# Fitting an antibody to a cupin surface

How does an antibody grip a surface where greasy side chains lie among charges and exposed backbone? Covering hydrocarbon is generally favorable, but each polar group taken out of water needs a new partner. That is the problem posed by the strands and loops of our target, an (S)-ureidoglycine aminohydrolase cupin domain-containing protein from Pseudomonadota.

Here is the target: MTIQKFADVTTAELPSLDLPGIDALMKDFATQGTSGAPITFGMFRMSSGEPLAYDYEFDEYKLVLEGEIDVKDESGTTTTFTTGDVIQFAKGDKVVFSSASTGLAFYVAQR

And here is the starting antibody Fv: VH: EVQLQQSGTVLARPGTSVKMSCKASGYISPNLIIHWVKQRPGQGLEWIGSIAPGYGYSNYKQKFKGKAKLTAVTSASTAYMEVNSLTNEDSAVYYCTRKYLGGNPTYWGQGTLVTVSA VL: DIQMTQTTSSLSASLGDRVTIGCRASQDILTQVNWYQQKPDGAVRLLIYYAQVLESGVPSRFSGSGSGTHFSLTISNLEQEDIGTYFCHQSENHRWTFGSGTKLEIK

Here is the predicted structure of the unmutated complex.
Amino acid sequence: MTIQKFADVTTAELPSLDLPGIDALMKDFATQGTSGAPITFGMFRMSSGEPLAYDYEFDEYKLVLEGEIDVKDESGTTTTFTTGDVIQFAKGDKVVFSSASTGLAFYVAQR
Amino acid sequence: EVQLQQSGTVLARPGTSVKMSCKASGYISPNLIIHWVKQRPGQGLEWIGSIAPGYGYSNYKQKFKGKAKLTAVTSASTAYMEVNSLTNEDSAVYYCTRKYLGGNPTYWGQGTLVTVSA
Amino acid sequence: DIQMTQTTSSLSASLGDRVTIGCRASQDILTQVNWYQQKPDGAVRLLIYYAQVLESGVPSRFSGSGSGTHFSLTISNLEQEDIGTYFCHQSENHRWTFGSGTKLEIK
Repeated sequence: MTIQKFADVTTAELPSLDLPGIDALMKDFATQGTSGAPITFGMFRMSSGEPLAYDYEFDEYKLVLEGEIDVKDESGTTTTFTTGDVIQFAKGDKVVFSSASTGLAFYVAQR
Repeated sequence: EVQLQQSGTVLARPGTSVKMSCKASGYISPNLIIHWVKQRPGQGLEWIGSIAPGYGYSNYKQKFKGKAKLTAVTSASTAYMEVNSLTNEDSAVYYCTRKYLGGNPTYWGQGTLVTVSA
Repeated sequence: DIQMTQTTSSLSASLGDRVTIGCRASQDILTQVNWYQQKPDGAVRLLIYYAQVLESGVPSRFSGSGSGTHFSLTISNLEQEDIGTYFCHQSENHRWTFGSGTKLEIK
């Protein structure tokens, strides 16, 4: 079966991660795949505040749709991603998210 | 797959404490959140609280504040719950369950049976 | 706190039947509802998350629907292995609440 539409994903309200001092919003919208290789898409907004540490246990791509998202890798290098940029994350990556203002990203993850 | 292995059955006397464990197979990350859930015999599931070990943050249902204490040792991939001042109302199966921060739903541990009797 | 109500505490059905289990939230929680199956031995398994998304490895005869305050879990073509208790769960915030459960028996 089927083509399925998920309307208005880019403007949907996103729940807070509810971590004190960290201004991050995130929602998984859908997961598909039943053969042990699932794929999930969602939306993530990182805003100014305390940074968000995140250890990837899966592969993921993020596409920045608006604003800016900073990603610090294990080497200590911070890269700023802006509208139209894609960020590649691999299983085992340890990163820190931040933003000088706010950034919104669509993501697809193998989970 | 992530698996959660919980500590074994506890027989306890009223007024004492019990500390139970929930060990995650594999890596513990800052985005891991462990939730604890109580189920009395023949009854439904009741949320106790959660702990985000990577952020040093825990959260409790009001009735369990001061009654339950959540801790974690990330280097051992293990979360703990201590329930104090035990009464018969604390006799239950206690589940731990894992959720990635902001991510997909989680796997459940097999449960720890706690029986409180004089 | 958000209360989750399952008014049906138990139901009995035959193999091959379609059953529907309802769940009501005390306030609008959008689609932030999960459904769990608890087997008779106590094992708990996620079936549906975000009200309608099927968890990996769960048979397609399970489906979920609803938004806002009314939600349902449907099991089509009931099989013997579906015996157990079904719980709805709200995850809108970190203060989780569960429905009281609906026990499903196969006659």

Every structure and outcome here is computed, and nothing is measured at the bench. H: and L: mark the antibody's heavy and light chains, each numbered sequentially, and target residues carry no prefix. Each round edits the parent, the best design so far.

## The CDR-H3 loop and its neighbors

Round one changes H:leucine 101 to arginine and L:tyrosine 49 to phenylalanine. The leucine rests on Leu17 and Leu19, while the framework tyrosine hydrogen-bonds to Thr31. The result is about level with the parent, so we keep neither edit. H:Arg101 still touches both leucines, probably through its hydrocarbon stem, and its backbone bonds to Tyr54. Lost hydrogen bonds to Thr31 and Glu57 may offset that gain.

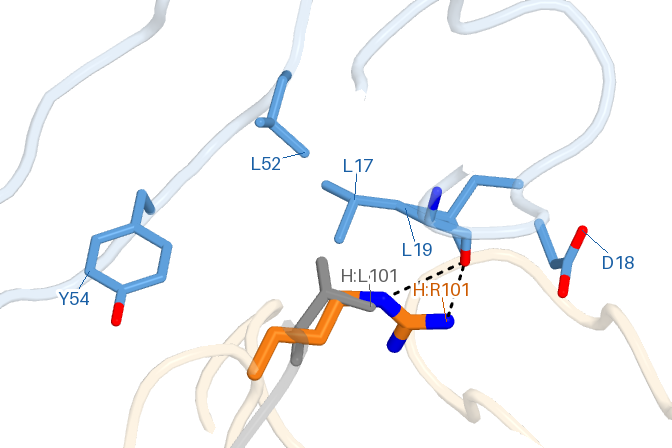
H:leucine 101 to arginine near Leu17, Leu19 and Tyr54, with the old side chain gray, the new one orange and the target blue. Throughout, dashed lines are the polar contacts of just the one model drawn; the description keeps to bonds found in a majority of the models.

In round two we take H:glycine 102 to phenylalanine and, in CDR-L1, L:threonine 31 to glutamine. The glycine only grazes the area around Leu17 and Met26, and the threonine brushes Lys27. This design outperforms in silico and becomes the parent. H:Phe102 settles against Leu17, Met26, Tyr54 and Phe58, its backbone bonding to Arg111. L:Gln31 bonds to the Thr31 backbone, while in CDR-L2, L:Val53 meets Pro38 and L:Leu54 pairs backbones with Thr34. Filling a hydrophobic hollow plausibly helps, though either edit could contribute.

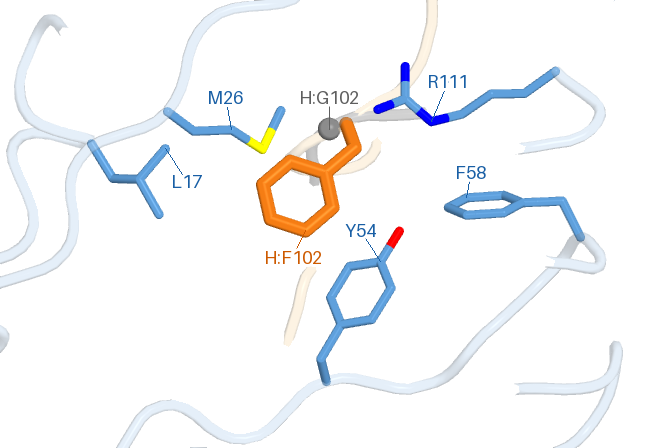
H:glycine 102 to phenylalanine among Leu17, Met26, Tyr54 and Phe58, with the old binder overlaid on the new pose.

## CDR-H2 and the light-chain loops

Round three combines H:alanine 52 to tryptophan, L:glutamine 32 to asparagine and L:leucine 54 to threonine. The alanine skims Leu19, and the others bond to the backbones of Asp28 and Thr34, respectively. In silico, the combination underperforms. L:Thr54 holds Thr34, but the shorter L:Asn32 loses its bond. H:Trp52 reaches Leu19 as H:Leu101 leaves it, which suggests crowding.

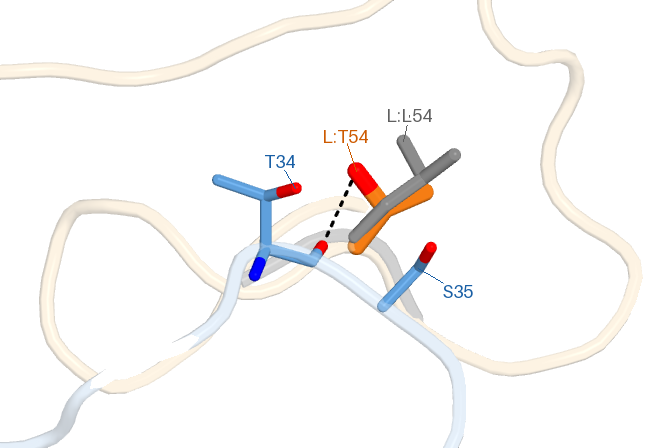
L:leucine 54 to threonine beside Thr34 and Ser35.

Next come H:tyrosine 57 to histidine, L:glutamine 52 to isoleucine and L:glutamate 92 to tyrosine. H:Tyr57 lies along Asp18, Leu19 and Pro20, L:Gln52 bonds to the Thr31 and Gly33 backbones, and L:Glu92 hardly reaches Lys27. Together they outperform the parent in silico, and all are carried forward. H:His57 keeps Pro20 and bonds to the Asp18 backbone, L:Ile52 leans on Thr34, and L:Gln31 gains packing against Ala30 and Thr31. Those contacts seem likelier causes than L:Tyr92, which stays peripheral.

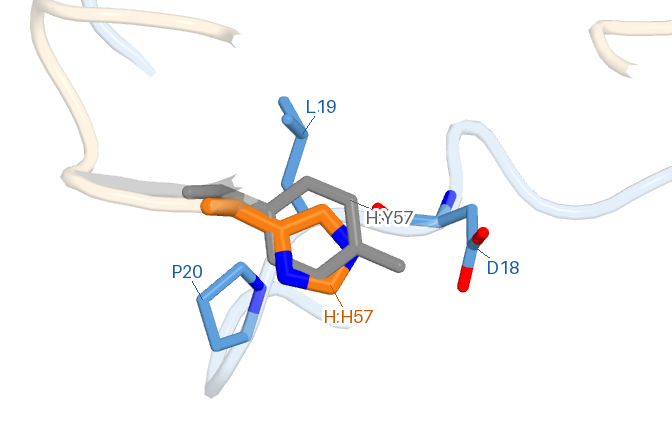
H:tyrosine 57 to histidine beside Asp18, Leu19 and Pro20.

## Around Glu57, Asp55 and Pro38

Round five takes H:tyrosine 100 to isoleucine and H:phenylalanine 102 to leucine. The tyrosine lies against Glu57, and the phenylalanine occupies the hollow by Met26. The prediction hardly moves, and the parent stays. H:Ile100 still meets Glu57, and H:Leu102 keeps Leu17, Met26 and Tyr54, so neither aromatic ring appears essential.

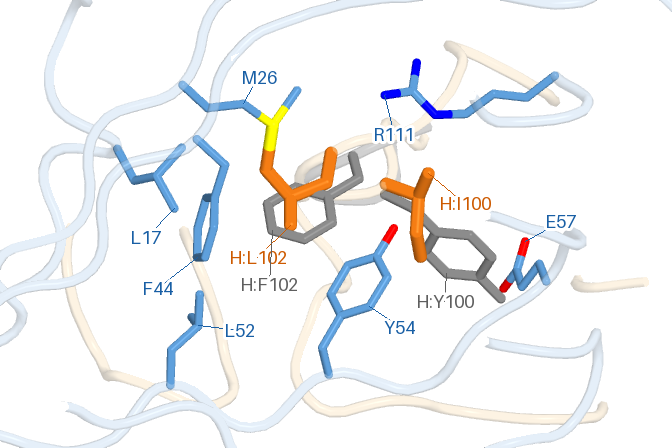
H:tyrosine 100 to isoleucine and H:phenylalanine 102 to leucine, with Leu17, Met26, Tyr54 and Glu57.

For round six we have H:asparagine 59 to tyrosine, H:tyrosine 100 to histidine and L:valine 53 to serine. The asparagine bonds to Asp18, the tyrosine touches Glu57, and the valine sits against Pro38. The design underperforms in silico by a wide margin. All those contacts fade, and L:Gln31 loses its packing. Serine is probably a poor partner for proline's nonpolar ring, but the blame may be shared.

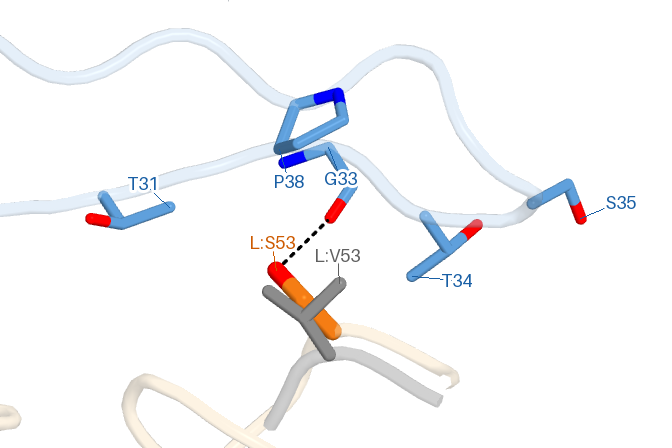
L:valine 53 to serine near Thr34, Ser35 and Pro38.

Now consider H:serine 29 to glycine, in CDR-H1, with H:asparagine 104 to tyrosine. The serine touches Asp55, while the asparagine has no lasting partner in this parent. We get roughly a tie and keep the parent. H:Gly29 only brushes Asp55 and H:Tyr104 finds nothing to hold, suggesting that neither side chain contributes much.

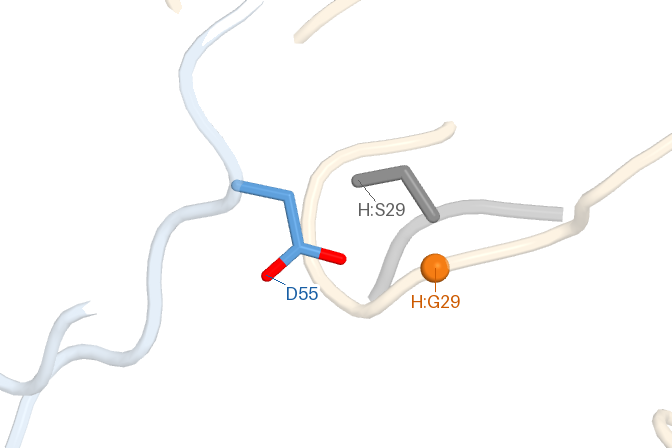
H:serine 29 to glycine beside Asp55.

Round eight pairs H:tyrosine 27 to histidine with L:valine 53 to glycine. The tyrosine hydrogen-bonds to Asp55, and the valine covers Pro38. This pair underperforms heavily in silico. Both interactions go, and H:Phe102 slips off Leu17. Histidine may be too short to replace the tyrosine hydroxyl, and glycine has no side chain to offer the proline.

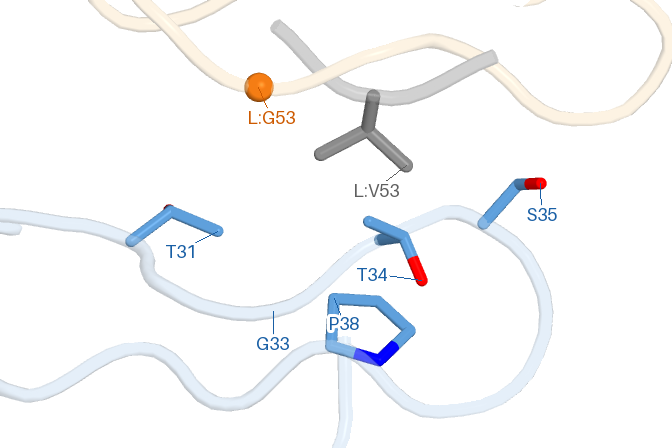
L:valine 53 to glycine near Thr34, Ser35 and Pro38.

## The Leu17 and Leu19 patch and its surroundings

Round nine changes H:tyrosine 55 to leucine and H:leucine 101 to histidine. The tyrosine touches Leu19 and Ile22 and bonds to the Ala53 backbone, while H:Leu101 spans Leu17 and Leu19. Against the parent, this underperforms in silico. H:Leu55 keeps the packing but loses the bond, and the more polar H:His101 gives up Leu17. Either loss could matter.

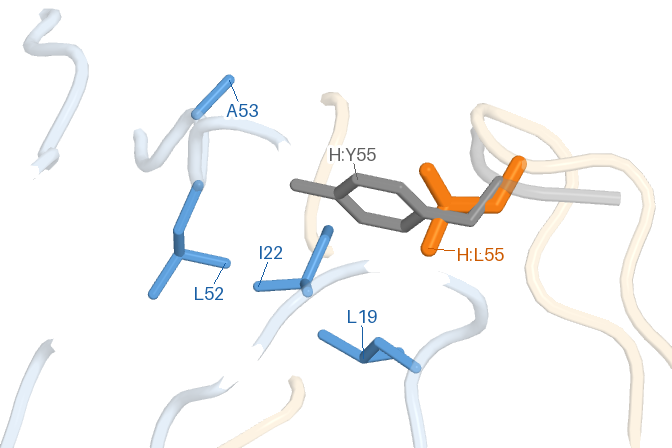
H:tyrosine 55 to leucine among Leu19, Ile22, Leu52 and Ala53.

Then we try H:tyrosine 100 to arginine, H:leucine 101 to asparagine and L:leucine 54 to phenylalanine. The old residues meet Glu57, the leucine patch and the Thr34 backbone, respectively. The variant badly underperforms in silico. L:Phe54 keeps its backbone bond and adds Ser35, but H:Arg100 forms no salt bridge with Glu57. H:Asn101 leaves the patch, probably being too short and polar for it.

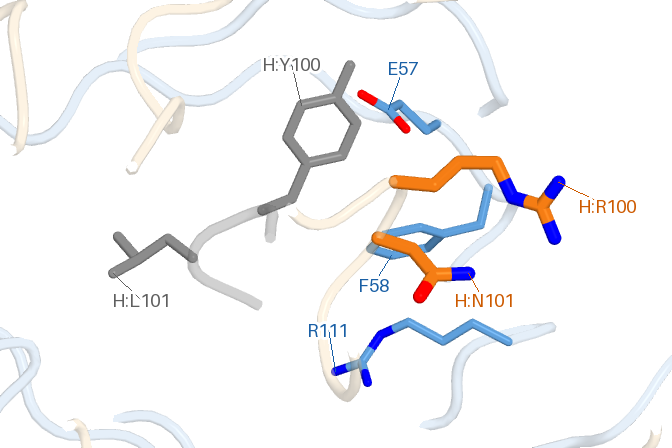
H:tyrosine 100 to arginine and H:leucine 101 to asparagine near Glu57, Phe58 and Arg111, with the old binder overlaid on the new pose.

Round eleven brings H:tyrosine 27 to leucine, H:histidine 57 to tyrosine and L:glutamine 31 to serine. The outgoing residues hydrogen-bond to Asp55, the Asp18 backbone and the Thr31 backbone, in that order. In silico, the design underperforms severely. None of those bonds survives, although H:Tyr57 retains Pro20. Reach seems to matter, since serine can hydrogen-bond yet loses touch with the target.

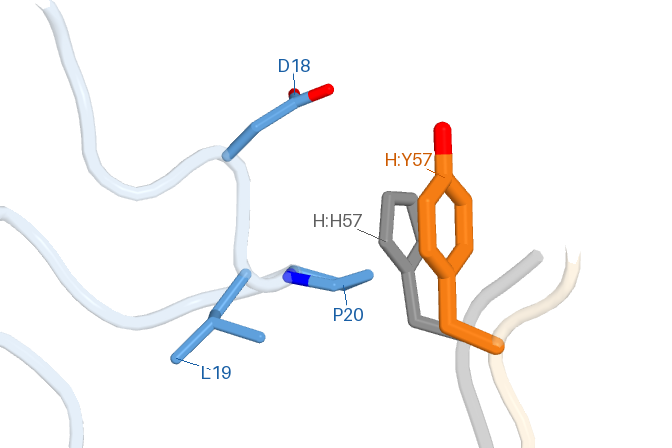
H:histidine 57 to tyrosine beside Asp18, Leu19 and Pro20.

In round twelve, H:tyrosine 55 to leucine joins H:phenylalanine 102 to leucine. The tyrosine links Leu19, Ile22 and the Ala53 backbone, and the phenylalanine fills its hollow. The pairing underperforms in silico. H:Leu55 keeps only Leu19, and H:Leu102 misses Phe58. Because round five tolerates H:Leu102, suspicion falls mainly on the loss of H:Tyr55.

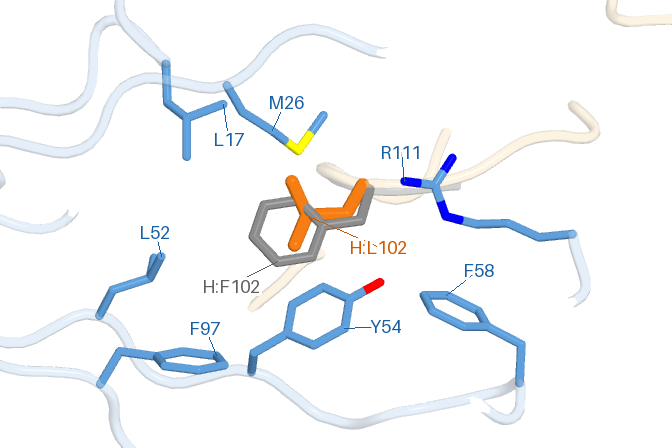
H:phenylalanine 102 to leucine among Leu17, Met26, Tyr54 and Phe58.

What about H:tyrosine 27 to phenylalanine, H:leucine 101 to methionine and L:leucine 30 to glutamate? The parent uses these positions for Asp55, the leucine patch and Phe29. The edited design underperforms in silico. L:Glu30 trades Phe29 for a salt bridge with Lys27, H:Met101 misses Leu17, and H:Phe27, lacking a hydroxyl, releases Asp55. The new charge pair apparently cannot repay those losses.

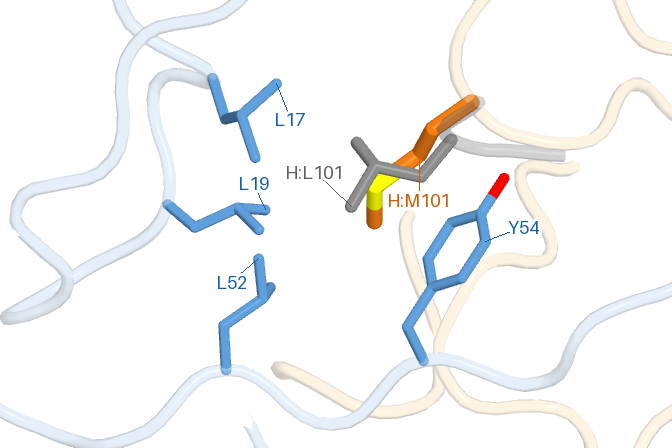
H:leucine 101 to methionine near Leu17, Leu19 and Tyr54.

## Around Tyr54 and Thr31

Round fourteen takes H:phenylalanine 102 to tyrosine and L:valine 53 to threonine, putting hydroxyls on the residues that face the Met26 hollow and Pro38. It underperforms sharply in silico. H:Tyr102 touches Tyr54, Phe58 and Arg111 but loses Leu17 and Met26. L:Thr53 leaves Pro38, and L:Gln31 disengages too. Burying an unpartnered hydroxyl is costly, which could explain trouble at either site.

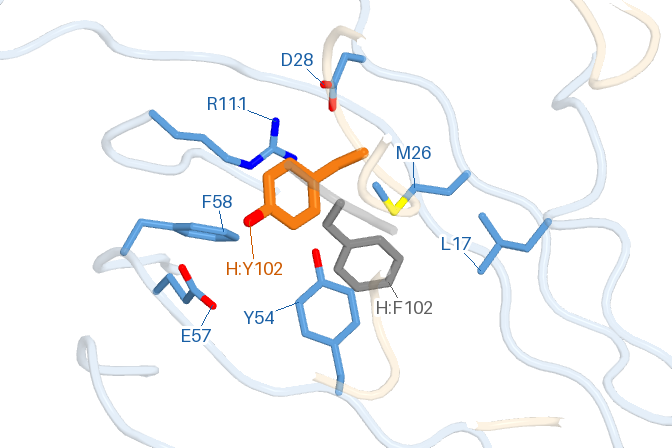
H:phenylalanine 102 to tyrosine with Leu17, Met26, Tyr54, Phe58 and Arg111.

We move to H:serine 29 to aspartate, H:asparagine 31 to glutamate and L:leucine 30 to glycine. The serine touches Asp55, the asparagine meets Tyr54 and the Asp55 backbone, and the leucine rests on Phe29. This set underperforms its parent in silico. Both new carboxylates sit near Asp55, and H:Glu31 also approaches Glu57, so repulsion is likely. L:Gly30 loses Phe29 as well.

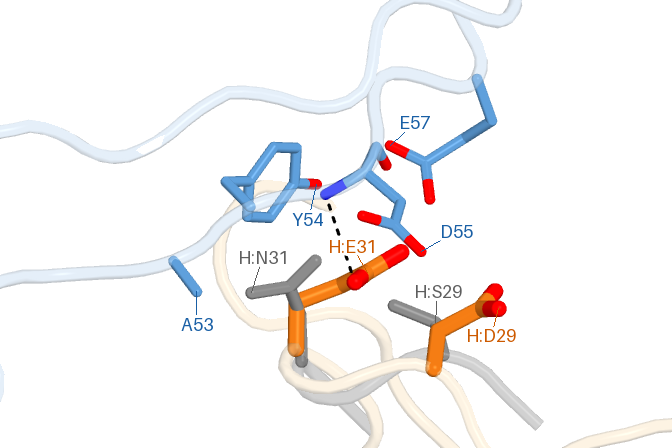
H:serine 29 to aspartate and H:asparagine 31 to glutamate beside Tyr54, Asp55 and Glu57.

Round sixteen makes three edits: H:histidine 57 to lysine, H:phenylalanine 102 to glutamate and L:leucine 30 to methionine. The histidine holds Asp18 and Pro20, the phenylalanine sits in the hollow, and the leucine touches Phe29. In silico, the trio underperforms. H:Lys57 swaps a backbone bond for a salt bridge with Asp18, and L:Met30 keeps Phe29. H:Glu102 retains much of the hollow, though not Leu17, so the cost may lie in taking its charge out of water.

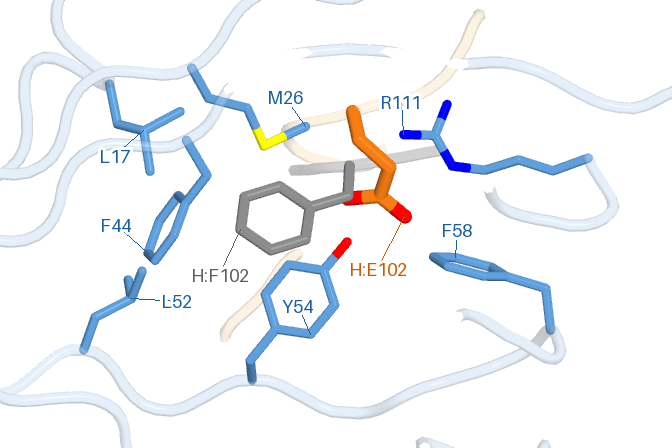
H:phenylalanine 102 to glutamate among Leu17, Met26, Tyr54, Phe58 and Arg111.

In round seventeen we change H:proline 30 to valine and L:tyrosine 50 to asparagine. The proline contacts Ala53 and Asp55, while the tyrosine lies on Thr31 and bonds to Arg111. The result outperforms in silico and takes over as parent. H:Val30 nestles against Ala53 and Tyr54, and its backbone bonds to Asp55, plausibly using the amide hydrogen that proline lacks. L:Asn50 gives up Arg111 but bonds to Thr31. Either new bond could account for the gain.

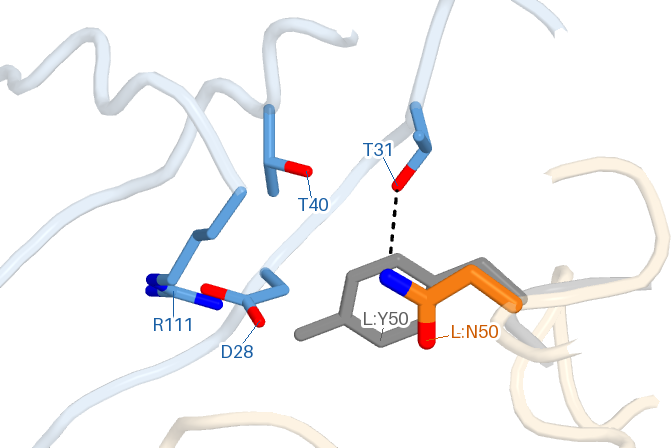
L:tyrosine 50 to asparagine near Asp28, Thr31, Thr40 and Arg111.

Round eighteen tries H:histidine 57 to valine, H:tyrosine 100 to lysine and L:glutamine 31 to tyrosine. The histidine and glutamine bond to the Asp18 and Thr31 backbones, and H:Tyr100 lies against Glu57. By a large margin, the design underperforms in silico. H:Lys100 forms a salt bridge with Glu57, but H:Val57 and L:Tyr31 offer only packing. Losing the backbone bonds probably outweighs the charge pair.

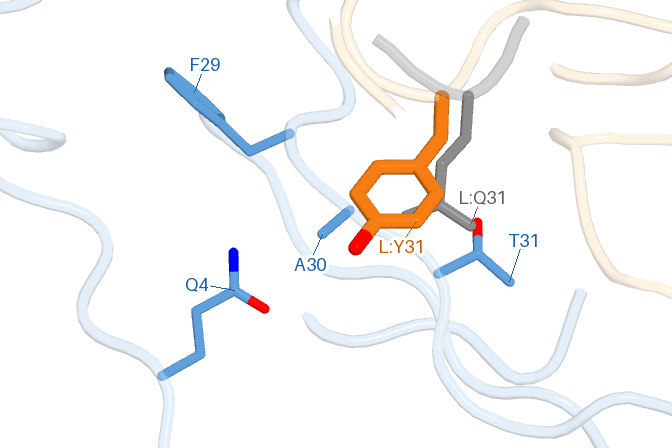
L:glutamine 31 to tyrosine beside Phe29, Ala30 and Thr31.

## The whole interface

The best design comes from round seventeen and far outperforms the start in silico, with a confidently predicted interface. Its new residues are H:Val30, H:His57, H:Phe102, L:Gln31, L:Asn50, L:Ile52 and L:Tyr92.

Here is its sequence: VH: EVQLQQSGTVLARPGTSVKMSCKASGYISVNLIIHWVKQRPGQGLEWIGSIAPGYGHSNYKQKFKGKAKLTAVTSASTAYMEVNSLTNEDSAVYYCTRKYLFGNPTYWGQGTLVTVSA VL: DIQMTQTTSSLSASLGDRVTIGCRASQDILQQVNWYQQKPDGAVRLLIYNAIVLESGVPSRFSGSGSGTHFSLTISNLEQEDIGTYFCHQSYNHRWTFGSGTKLEIK

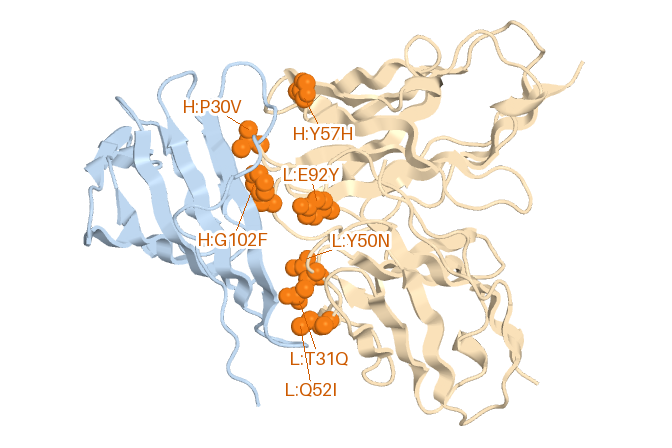
The final complex, with the target pale blue, the binder pale orange and side chains that differ from the start as orange spheres.

So what does this target want? Edits always arrive in groups here, so each preference is an inference. The predictions favor a nonpolar center: phenylalanine at H:102, with leucine tolerated, and a side chain at H:101 that spans Leu17 and Leu19. They also favor L:Val53 against Pro38, since every design replacing it falls far behind, with support from L:Leu30 on Phe29 and L:Ile52 on Thr34.

Around that center, they favor well-placed hydrogen bonds. H:Tyr55, H:His57, H:Asn31 and L:Gln31 reach the target's backbone, H:Tyr27 and the H:Val30 backbone engage Asp55, and L:Asn50 bonds to Thr31.

They disfavor acids beside Asp55 and Glu57, polar groups at H:102 or L:53, and replacements that drop those hydrogen bonds. They also discourage trading established contacts for a salt bridge, because every design here that gains one still underperforms in silico.